What makes a better minibinder against a DUF86 domain-containing protein

The target is a DUF86 domain-containing protein from Thermodesulfobacteriota.
Target sequence: MNDKERILKKMEKVREYLSLIRSIEKECLERFESDPIYRGALLHYLYLTADSCVALAQMMIRFRELGIPQSYQEAIEMLGDRGLLPPDFAYDFARIAGLRNLLAHGYERVKKDLVCEEILPRLREVEIFLGELEKHL
Sequence of the starting minibinder, the first baseline: MKKVIIGKLQRALRNLRNQIGAIYPKDHPLYLEAEKLLNELDGGPWPFPKEPSEETVEKVIAFINKNLSRIDQPYRELFFEAVRLYRQ

Predicted starting complex, target first:
Amino acid sequence: MNDKERILKKMEKVREYLSLIRSIEKECLERFESDPIYRGALLHYLYLTADSCVALAQMMIRFRELGIPQSYQEAIEMLGDRGLLPPDFAYDFARIAGLRNLLAHGYERVKKDLVCEEILPRLREVEIFLGELEKHL
Amino acid sequence: MKKVIIGKLQRALRNLRNQIGAIYPKDHPLYLEAEKLLNELDGGPWPFPKEPSEETVEKVIAFINKNLSRIDQPYRELFFEAVRLYRQ
């Protein structure tokens, strides 16, 4: 499998994660605190989404030979510098590396209002990220 | 203030901190100042944008200028670009 095919397959996986999240997102305010299976599933797919966005940025950096980022966040910022993402979007969305790290260190820090009212409504930005990168494959 | 400006300053400052840390221990005054300024620039994880004050931005610019020779060239270029945009 060549590099372009690996990137496209990873994008397909992210879209699957988003579809799963969307199938349960409307119940978030009612179930996030009261249903540990719901909470675990939602946070797991959010982690996989964030981790996969970071991975896609690294794969694009290597595919296009854009340099060596200092951090996961910088990988996404570099995509903005090099015109693969709109710069303002890239520098904001790059902070998804911080969300990935928050989720990796345990779910107890992740509050209902953050997930249900801030993260879930902005997941369309992941689709924007995927769509913009796909133009450069 | 644009996120591109803040982000480029962060990238330059992070490189500076890393270069200082390669030579000095993490309790060195230069390392501690770089860490403090990085924390002041930190906007938090997505999706929470948090803008630093203009006072913080000016402090970061001054600190990087004083230590410019320590920074790798690509990050010096990012810094100059960020300052140009900021003063625009």
Every structure and every change in binding described here was computed, not measured.

We scored the variant with K8 to E at position 8 and P45 to A at position 45; the edits were predicted to be detrimental, and the baseline stayed as it was. K8, on the binder's first helix, had paired with the target's D81 and lain against Y91. E8 kept only the Y91 contact, and its negative charge probably sat poorly near D81. In the loop, A45 lost P45's contacts with G98 and L99, though its backbone gained a hydrogen bond to R95.

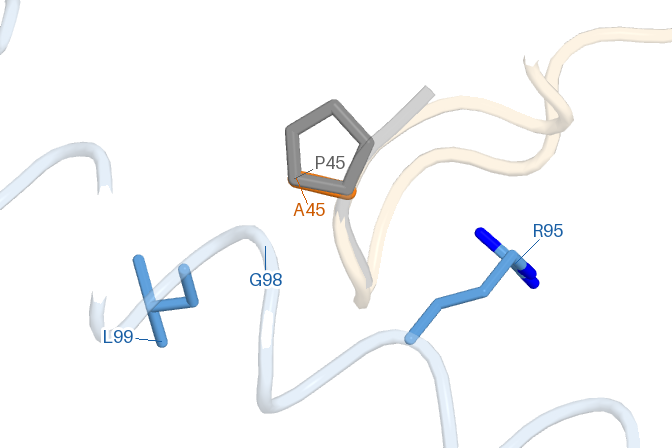
P45 to A at position 45, with the old side chain in gray, the new one in orange and the target's R95, G98 and L99 in blue. These views use one predicted model apiece and draw its polar contacts as dashes; the text goes by what most predictions agree on, which may be fewer bonds.

The variant with R11 to F at position 11 and P47 to Q at position 47 was a drop, predicted to bind the target far worse. R11, mid-helix, had formed salt bridges with the target's E74 and D81, a hydrogen bond to Y91 and a backbone hydrogen bond to Q70. Phenylalanine has no charge to offer those acids, which may explain part of the loss. P47 had covered E118, I119 and R122 from the loop. The model did not settle on a reliable placement for this variant, so its new contacts can't be read, nor the two edits separated.

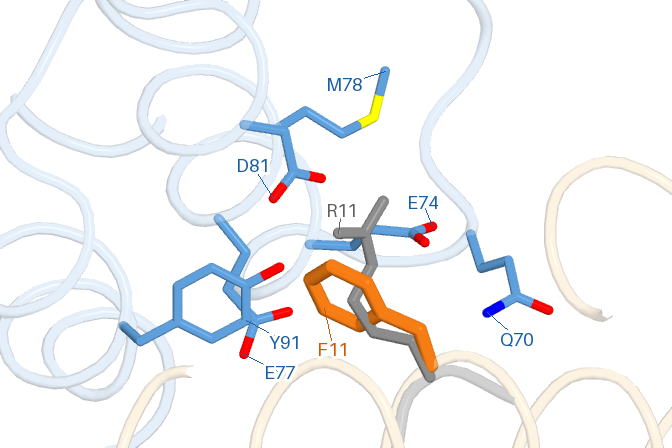
R11 to F at position 11, laid onto the earlier design's pose, with the target's Q70, E74, E77, M78, D81 and Y91.

In comparison to the baseline, the binder carrying V4 to K at position 4, N18 to Y at position 18 and F48 to E at position 48 showed a large predicted loss of affinity. It was not carried forward. On the first helix, K4 still touched the target's D88 and Y91 but lost P87, while residue 18 went from a marginal contact with Q70 to none. In the loop, F48 had rested on L114 and E118; E48 put a second negative charge near E118, a plausible source of repulsion. Which edit cost most is unresolved.

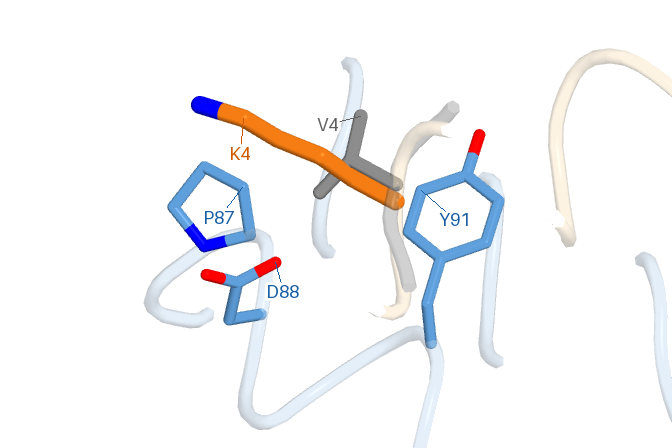
V4 to K at position 4, beside the target's P87, D88 and Y91.

Next we scored K3 to E at position 3 with G43 to S at position 43; the prediction was strongly detrimental, and the baseline held. K3, near the start of the first helix, had formed a salt bridge with the target's D92. Glutamate reverses that charge and would be expected to repel D92. G43, in the loop, had used its backbone to hydrogen-bond R95. The modelled pose was too uncertain to show what became of either contact.

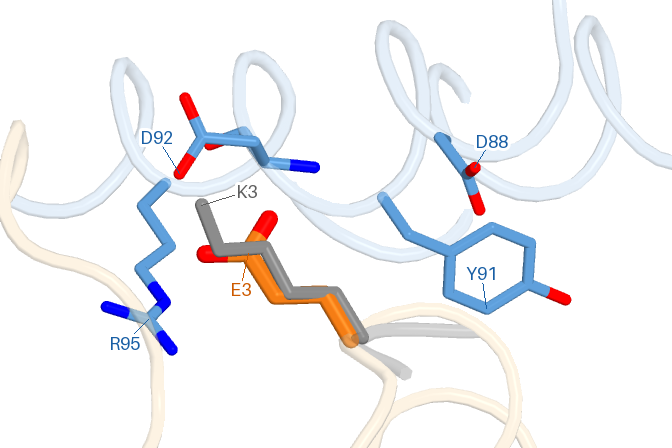
K3 to E at position 3, laid onto the earlier design's pose, near the target's D88, Y91, D92 and R95.

The variant with G7 to D at position 7 and G44 to Y at position 44 was another drop, with far worse predicted binding. Both glycines had made only slight contact, G7 with the target's E77 and Y91, and G44 with R95. Glycine leaves room that larger side chains fill, so crowding is a reasonable suspicion at both sites. With no dependable pose, it remains a suspicion.

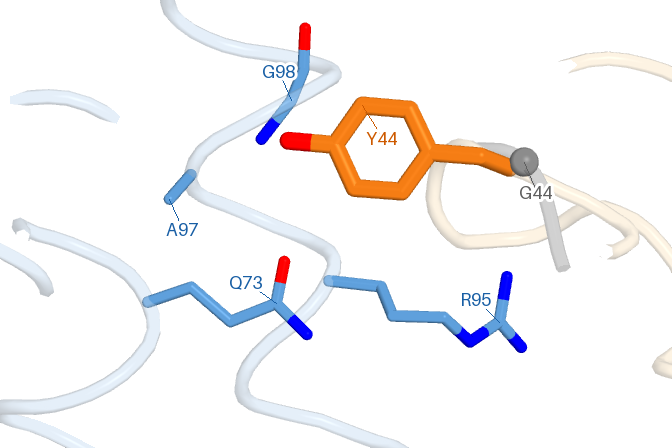
G44 to Y at position 44, with the target's Q73, R95, A97 and G98.

In comparison to the baseline, the binder carrying K8 to I at position 8 and K50 to D at position 50 showed essentially no change in predicted affinity, so the baseline was kept. I8 gave up the salt bridge with the target's D81 but stayed against Y91, which suggests that the bridge was not essential. K50, in the loop, had grazed R95, and D50 made no lasting contact.

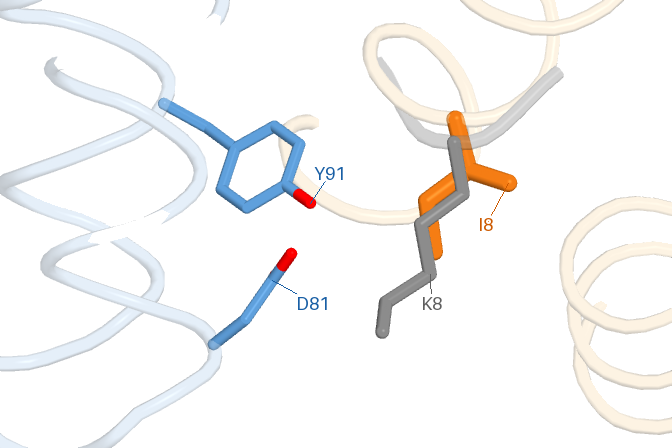
K8 to I at position 8, facing the target's D81 and Y91.

We then scored K3 to W at position 3 together with G7 to F at position 7; the result was strongly detrimental by prediction, and neither edit was kept. Tryptophan cannot replace K3's salt bridge with the target's D92, and phenylalanine is far bulkier than the glycine beside E77 and Y91. Either could have hurt, but again no trustworthy pose emerged.

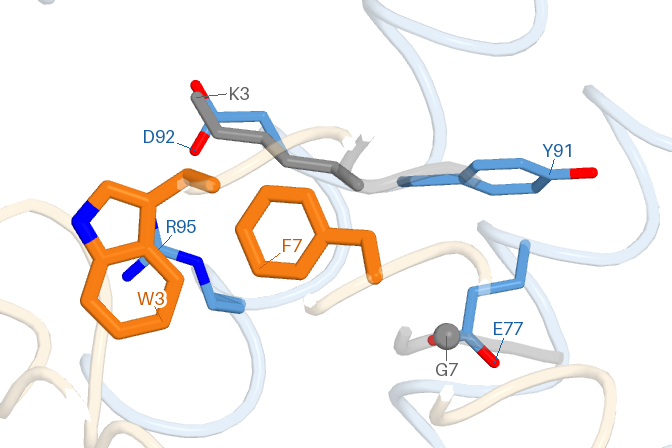
K3 to W at position 3 and G7 to F at position 7, with the target's E77, Y91, D92 and R95.

The variant with V4 to G at position 4, R14 to K at position 14 and N15 to L at position 15 was a drop, predicted to bind worse, and the baseline remained. G4 lost nearly all of V4's contact with the target's P87, D88 and Y91, as expected when a side chain is removed. L15 could not keep N15's hydrogen bond to Q70. K14 did gain a salt bridge with E77, but that did not make up for the rest.

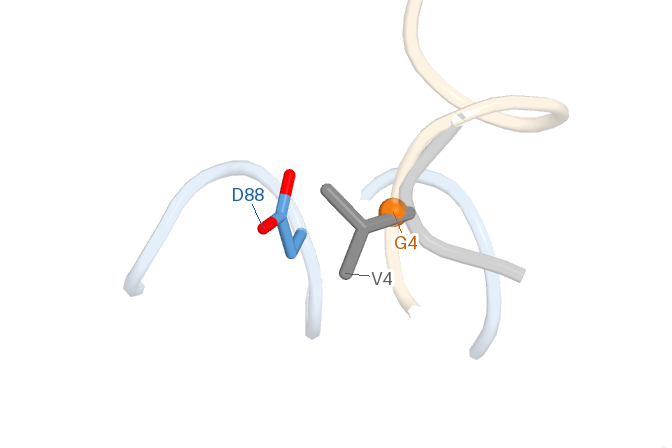
V4 to G at position 4, with the old binder laid onto the new pose and the target's D88 shown.

In comparison to the baseline, the binder carrying K3 to R at position 3 and Y75 to F at position 75 showed a gain in predicted affinity, and it became the new baseline. R3 reached both Y91 and D92 of the target, though it also sat near the like-charged R95. On the fourth helix, F75 kept Q70 but lost Y75's contact and hydrogen bond with E74. The contacts do not clearly explain the gain, and the edits were not tested apart.

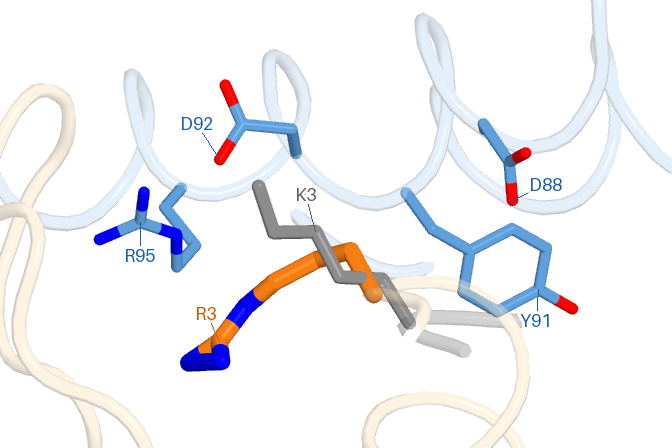
K3 to R at position 3, among the target's D88, Y91, D92 and R95.

Scored next was the variant with V4 to T at position 4, R14 to Q at position 14 and F48 to S at position 48; it was predicted to be beneficial and became the baseline. T4 kept the contact with the target's Y91. Q14 settled against Q70, where R14 had made no lasting contact. S48 gave up F48's contact with L114 and its backbone hydrogen bond to R95, but gained a hydrogen bond to E118. Small polar side chains seem to be tolerated at these edges, though the gain belongs to the set.

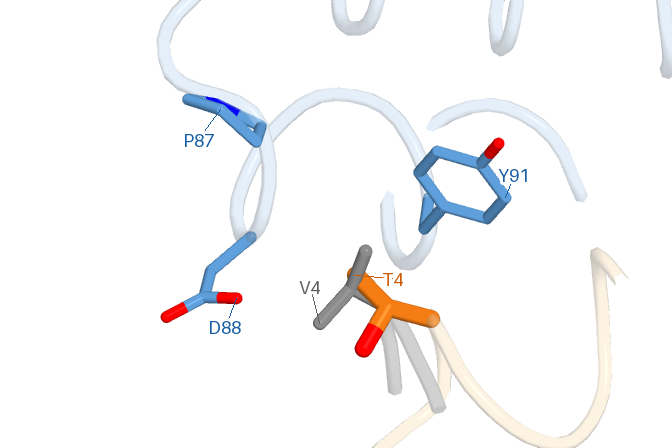
V4 to T at position 4, beside the target's P87, D88 and Y91.

The variant with Q14 to L at position 14, P45 to Y at position 45 and W46 to K at position 46 was a drop, with far worse predicted binding. L14 still touched the target's Q70, and Y45 still covered G98 and L99. W46 was the striking loss: it had spread over F93, R95, I96, L99, R122 and E125, with hydrogen bonds to R95 and E125, whereas K46 held nothing. Losing that broad aromatic surface is the likeliest cause, though the edits came together. The baseline stood.

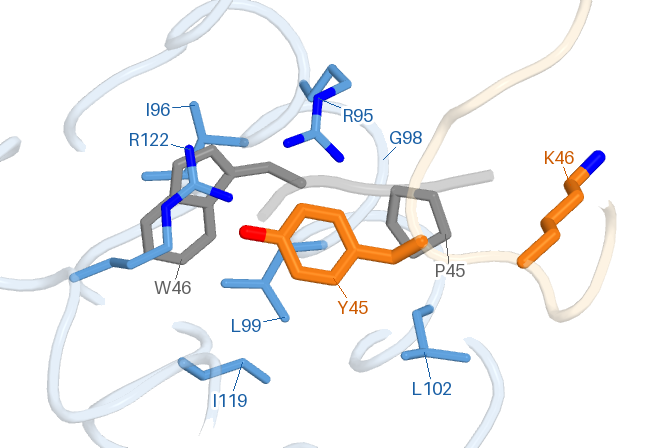
P45 to Y at position 45 and W46 to K at position 46, with the old binder laid onto the new pose and the target's R95, I96, G98, L99, L102, I119 and R122.

In comparison to the baseline, the binder carrying R11 to Y at position 11, N15 to H at position 15 and P49 to W at position 49 showed a large predicted loss of affinity and was set aside. Y11 kept only E74 from R11's network on the target, and H15 lost the backbone hydrogen bond to Q70. W49 still lay against R95, as P49 had. Tyrosine lacks arginine's positive charge, a likely handicap among E74, E77 and D81.

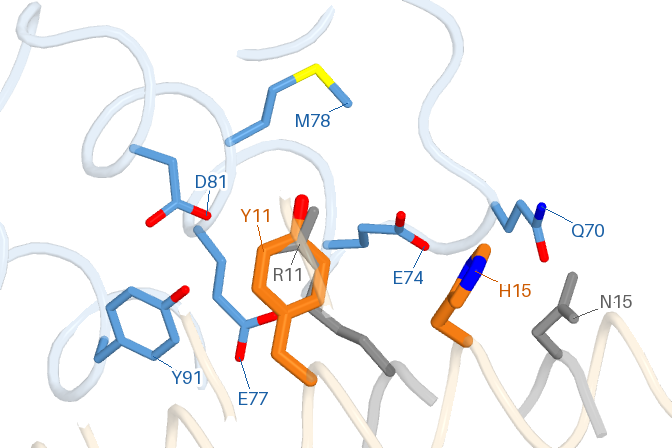
R11 to Y at position 11 and N15 to H at position 15, with the target's Q70, E74, E77, M78, D81 and Y91.

We scored K8 to N at position 8 with G44 to R at position 44; the edits were strongly detrimental by prediction, and the baseline was unchanged. K8 had been resting on the target's Y91, and G44's backbone had been hydrogen-bonded to R95. A large side chain in place of glycine may have crowded that loop, but the uncertain pose leaves this open.

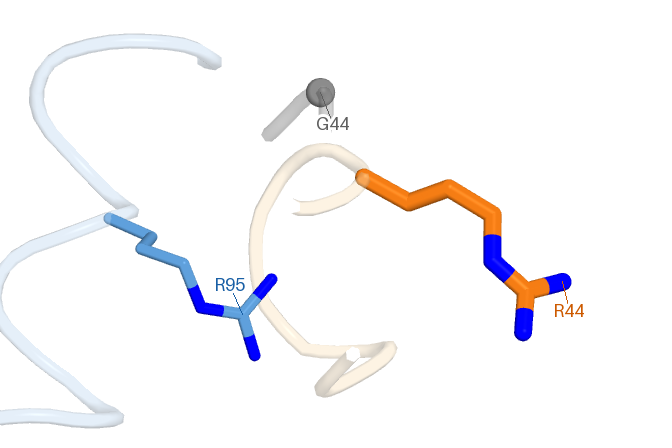
G44 to R at position 44, next to the target's R95.

The variant with Q10 to K at position 10 and P47 to Y at position 47 was a drop, predicted to bind far worse. K10 exchanged a hydrogen bond with the target's Q73 for a salt bridge with E77. Y47 shifted onto L99, L102, L114 and I119, losing E118, R122 and the backbone hydrogen bond to R122. The bulkier ring probably did not fit where proline had, so the baseline was retained.

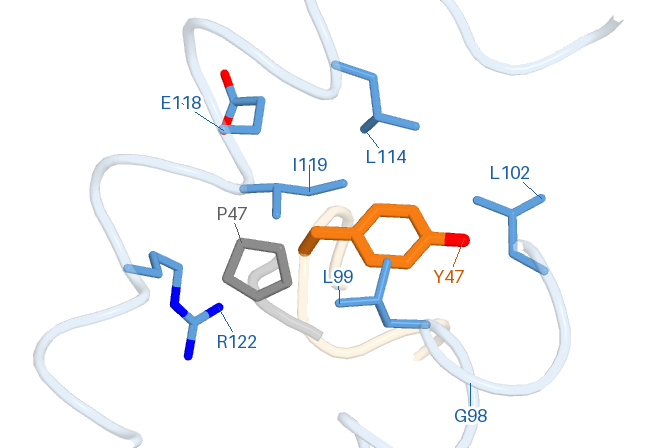
P47 to Y at position 47, around the target's G98, L99, L102, L114, E118, I119 and R122.

In comparison to the baseline, the binder carrying S48 to R at position 48 and P49 to Q at position 49 showed about the same predicted affinity, and it was not adopted. R48 formed a salt bridge with the target's E118 and touched L114, while Q49 exchanged P49's contact with R95 for a hydrogen bond to D92. The binder's D42 lost its salt bridge with R95, which may have offset the additions.

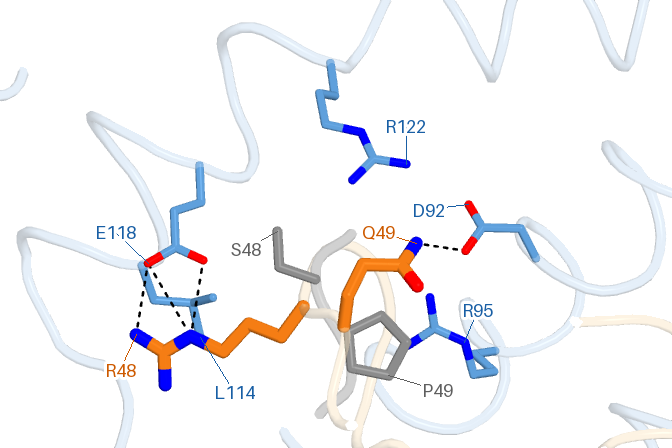
S48 to R at position 48 and P49 to Q at position 49, with the target's D92, R95, L114, E118 and R122.

Scored with R11 to H at position 11, G44 to N at position 44 and L78 to F at position 78, the variant was strongly detrimental by prediction, leaving the baseline in place. H11 still touched the target's E74 and E77 but lost the salt bridges with E74 and D81 and the hydrogen bond to Y91. Histidine is shorter than arginine and often uncharged, which fits that loss. N44 kept its backbone hydrogen bond to R95, while F78, on the fourth helix, lost a slight contact with D81.

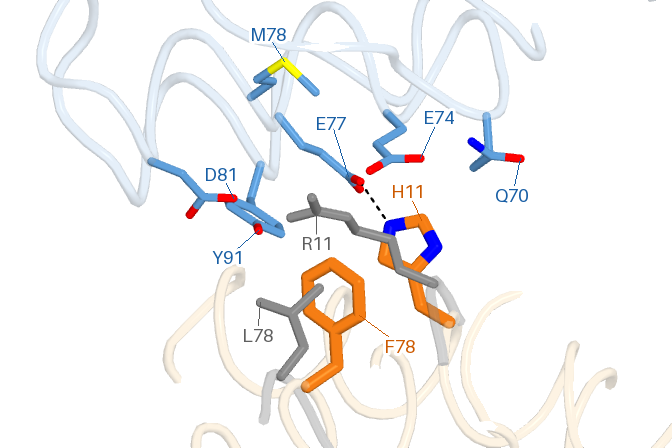
R11 to H at position 11 and L78 to F at position 78, with the target's Q70, E74, E77, M78, D81 and Y91.

The variant with Q10 to E at position 10 and F75 to Y at position 75 was a keeper, predicted to bind the target better, and it became the baseline. E10 held the hydrogen bond to the target's Q73 and added a salt bridge with R95, despite lying near the like-charged E77. Y75 recovered the contact and hydrogen bond with E74. Both changes add plausible polar contacts, but their shares of the gain are unknown.

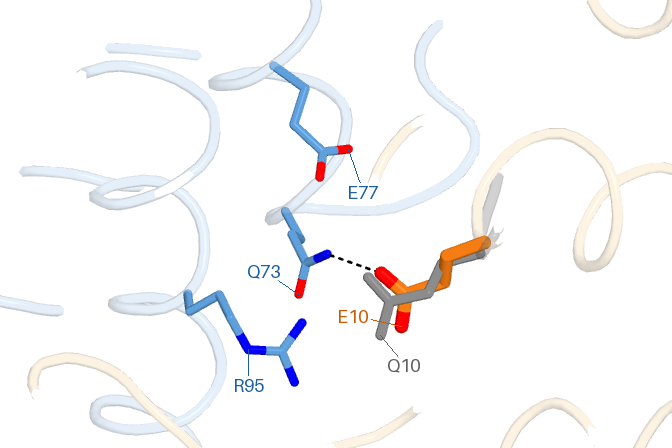
Q10 to E at position 10, with the target's Q73, E77 and R95.

That last variant was the best design overall, predicted to bind far better than the starting one. It differs from the start by K3R, V4T, Q10E, R14Q and F48S, with Y75 back to its original identity.
Final binder sequence: MKRTIIGKLERALQNLRNQIGAIYPKDHPLYLEAEKLLNELDGGPWPSPKEPSEETVEKVIAFINKNLSRIDQPYRELFFEAVRLYRQ

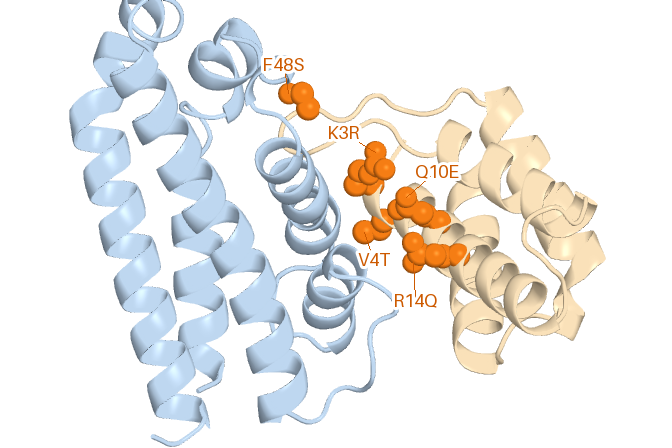
The whole final complex, with the target in pale blue, the binder in pale orange and the side chains that differ from the start as orange spheres.

For this target, the predictions favor a binder with two anchors. On the first helix, position 11 wants arginine, whose positive charge suits the target's E74, E77 and D81; phenylalanine, tyrosine and histidine all came with large losses, always alongside other edits. In the loop, W46 offers the broadest contact and is best kept, with P47 beside it over E118, I119 and R122.

Around these anchors, position 3 favors a positive side chain near D92, and position 4 a small one that still touches Y91, such as valine or threonine. Position 10 accepts glutamate, which can reach both Q73 and R95, and Y75 can engage E74. Position 8 is more forgiving: isoleucine did no apparent harm, but glutamate near D81 looks unwise. Position 48 tolerates serine or arginine, whereas glutamate risks repulsion from E118. Larger side chains at G7 and G44 are best avoided, though every test of them was paired with another edit.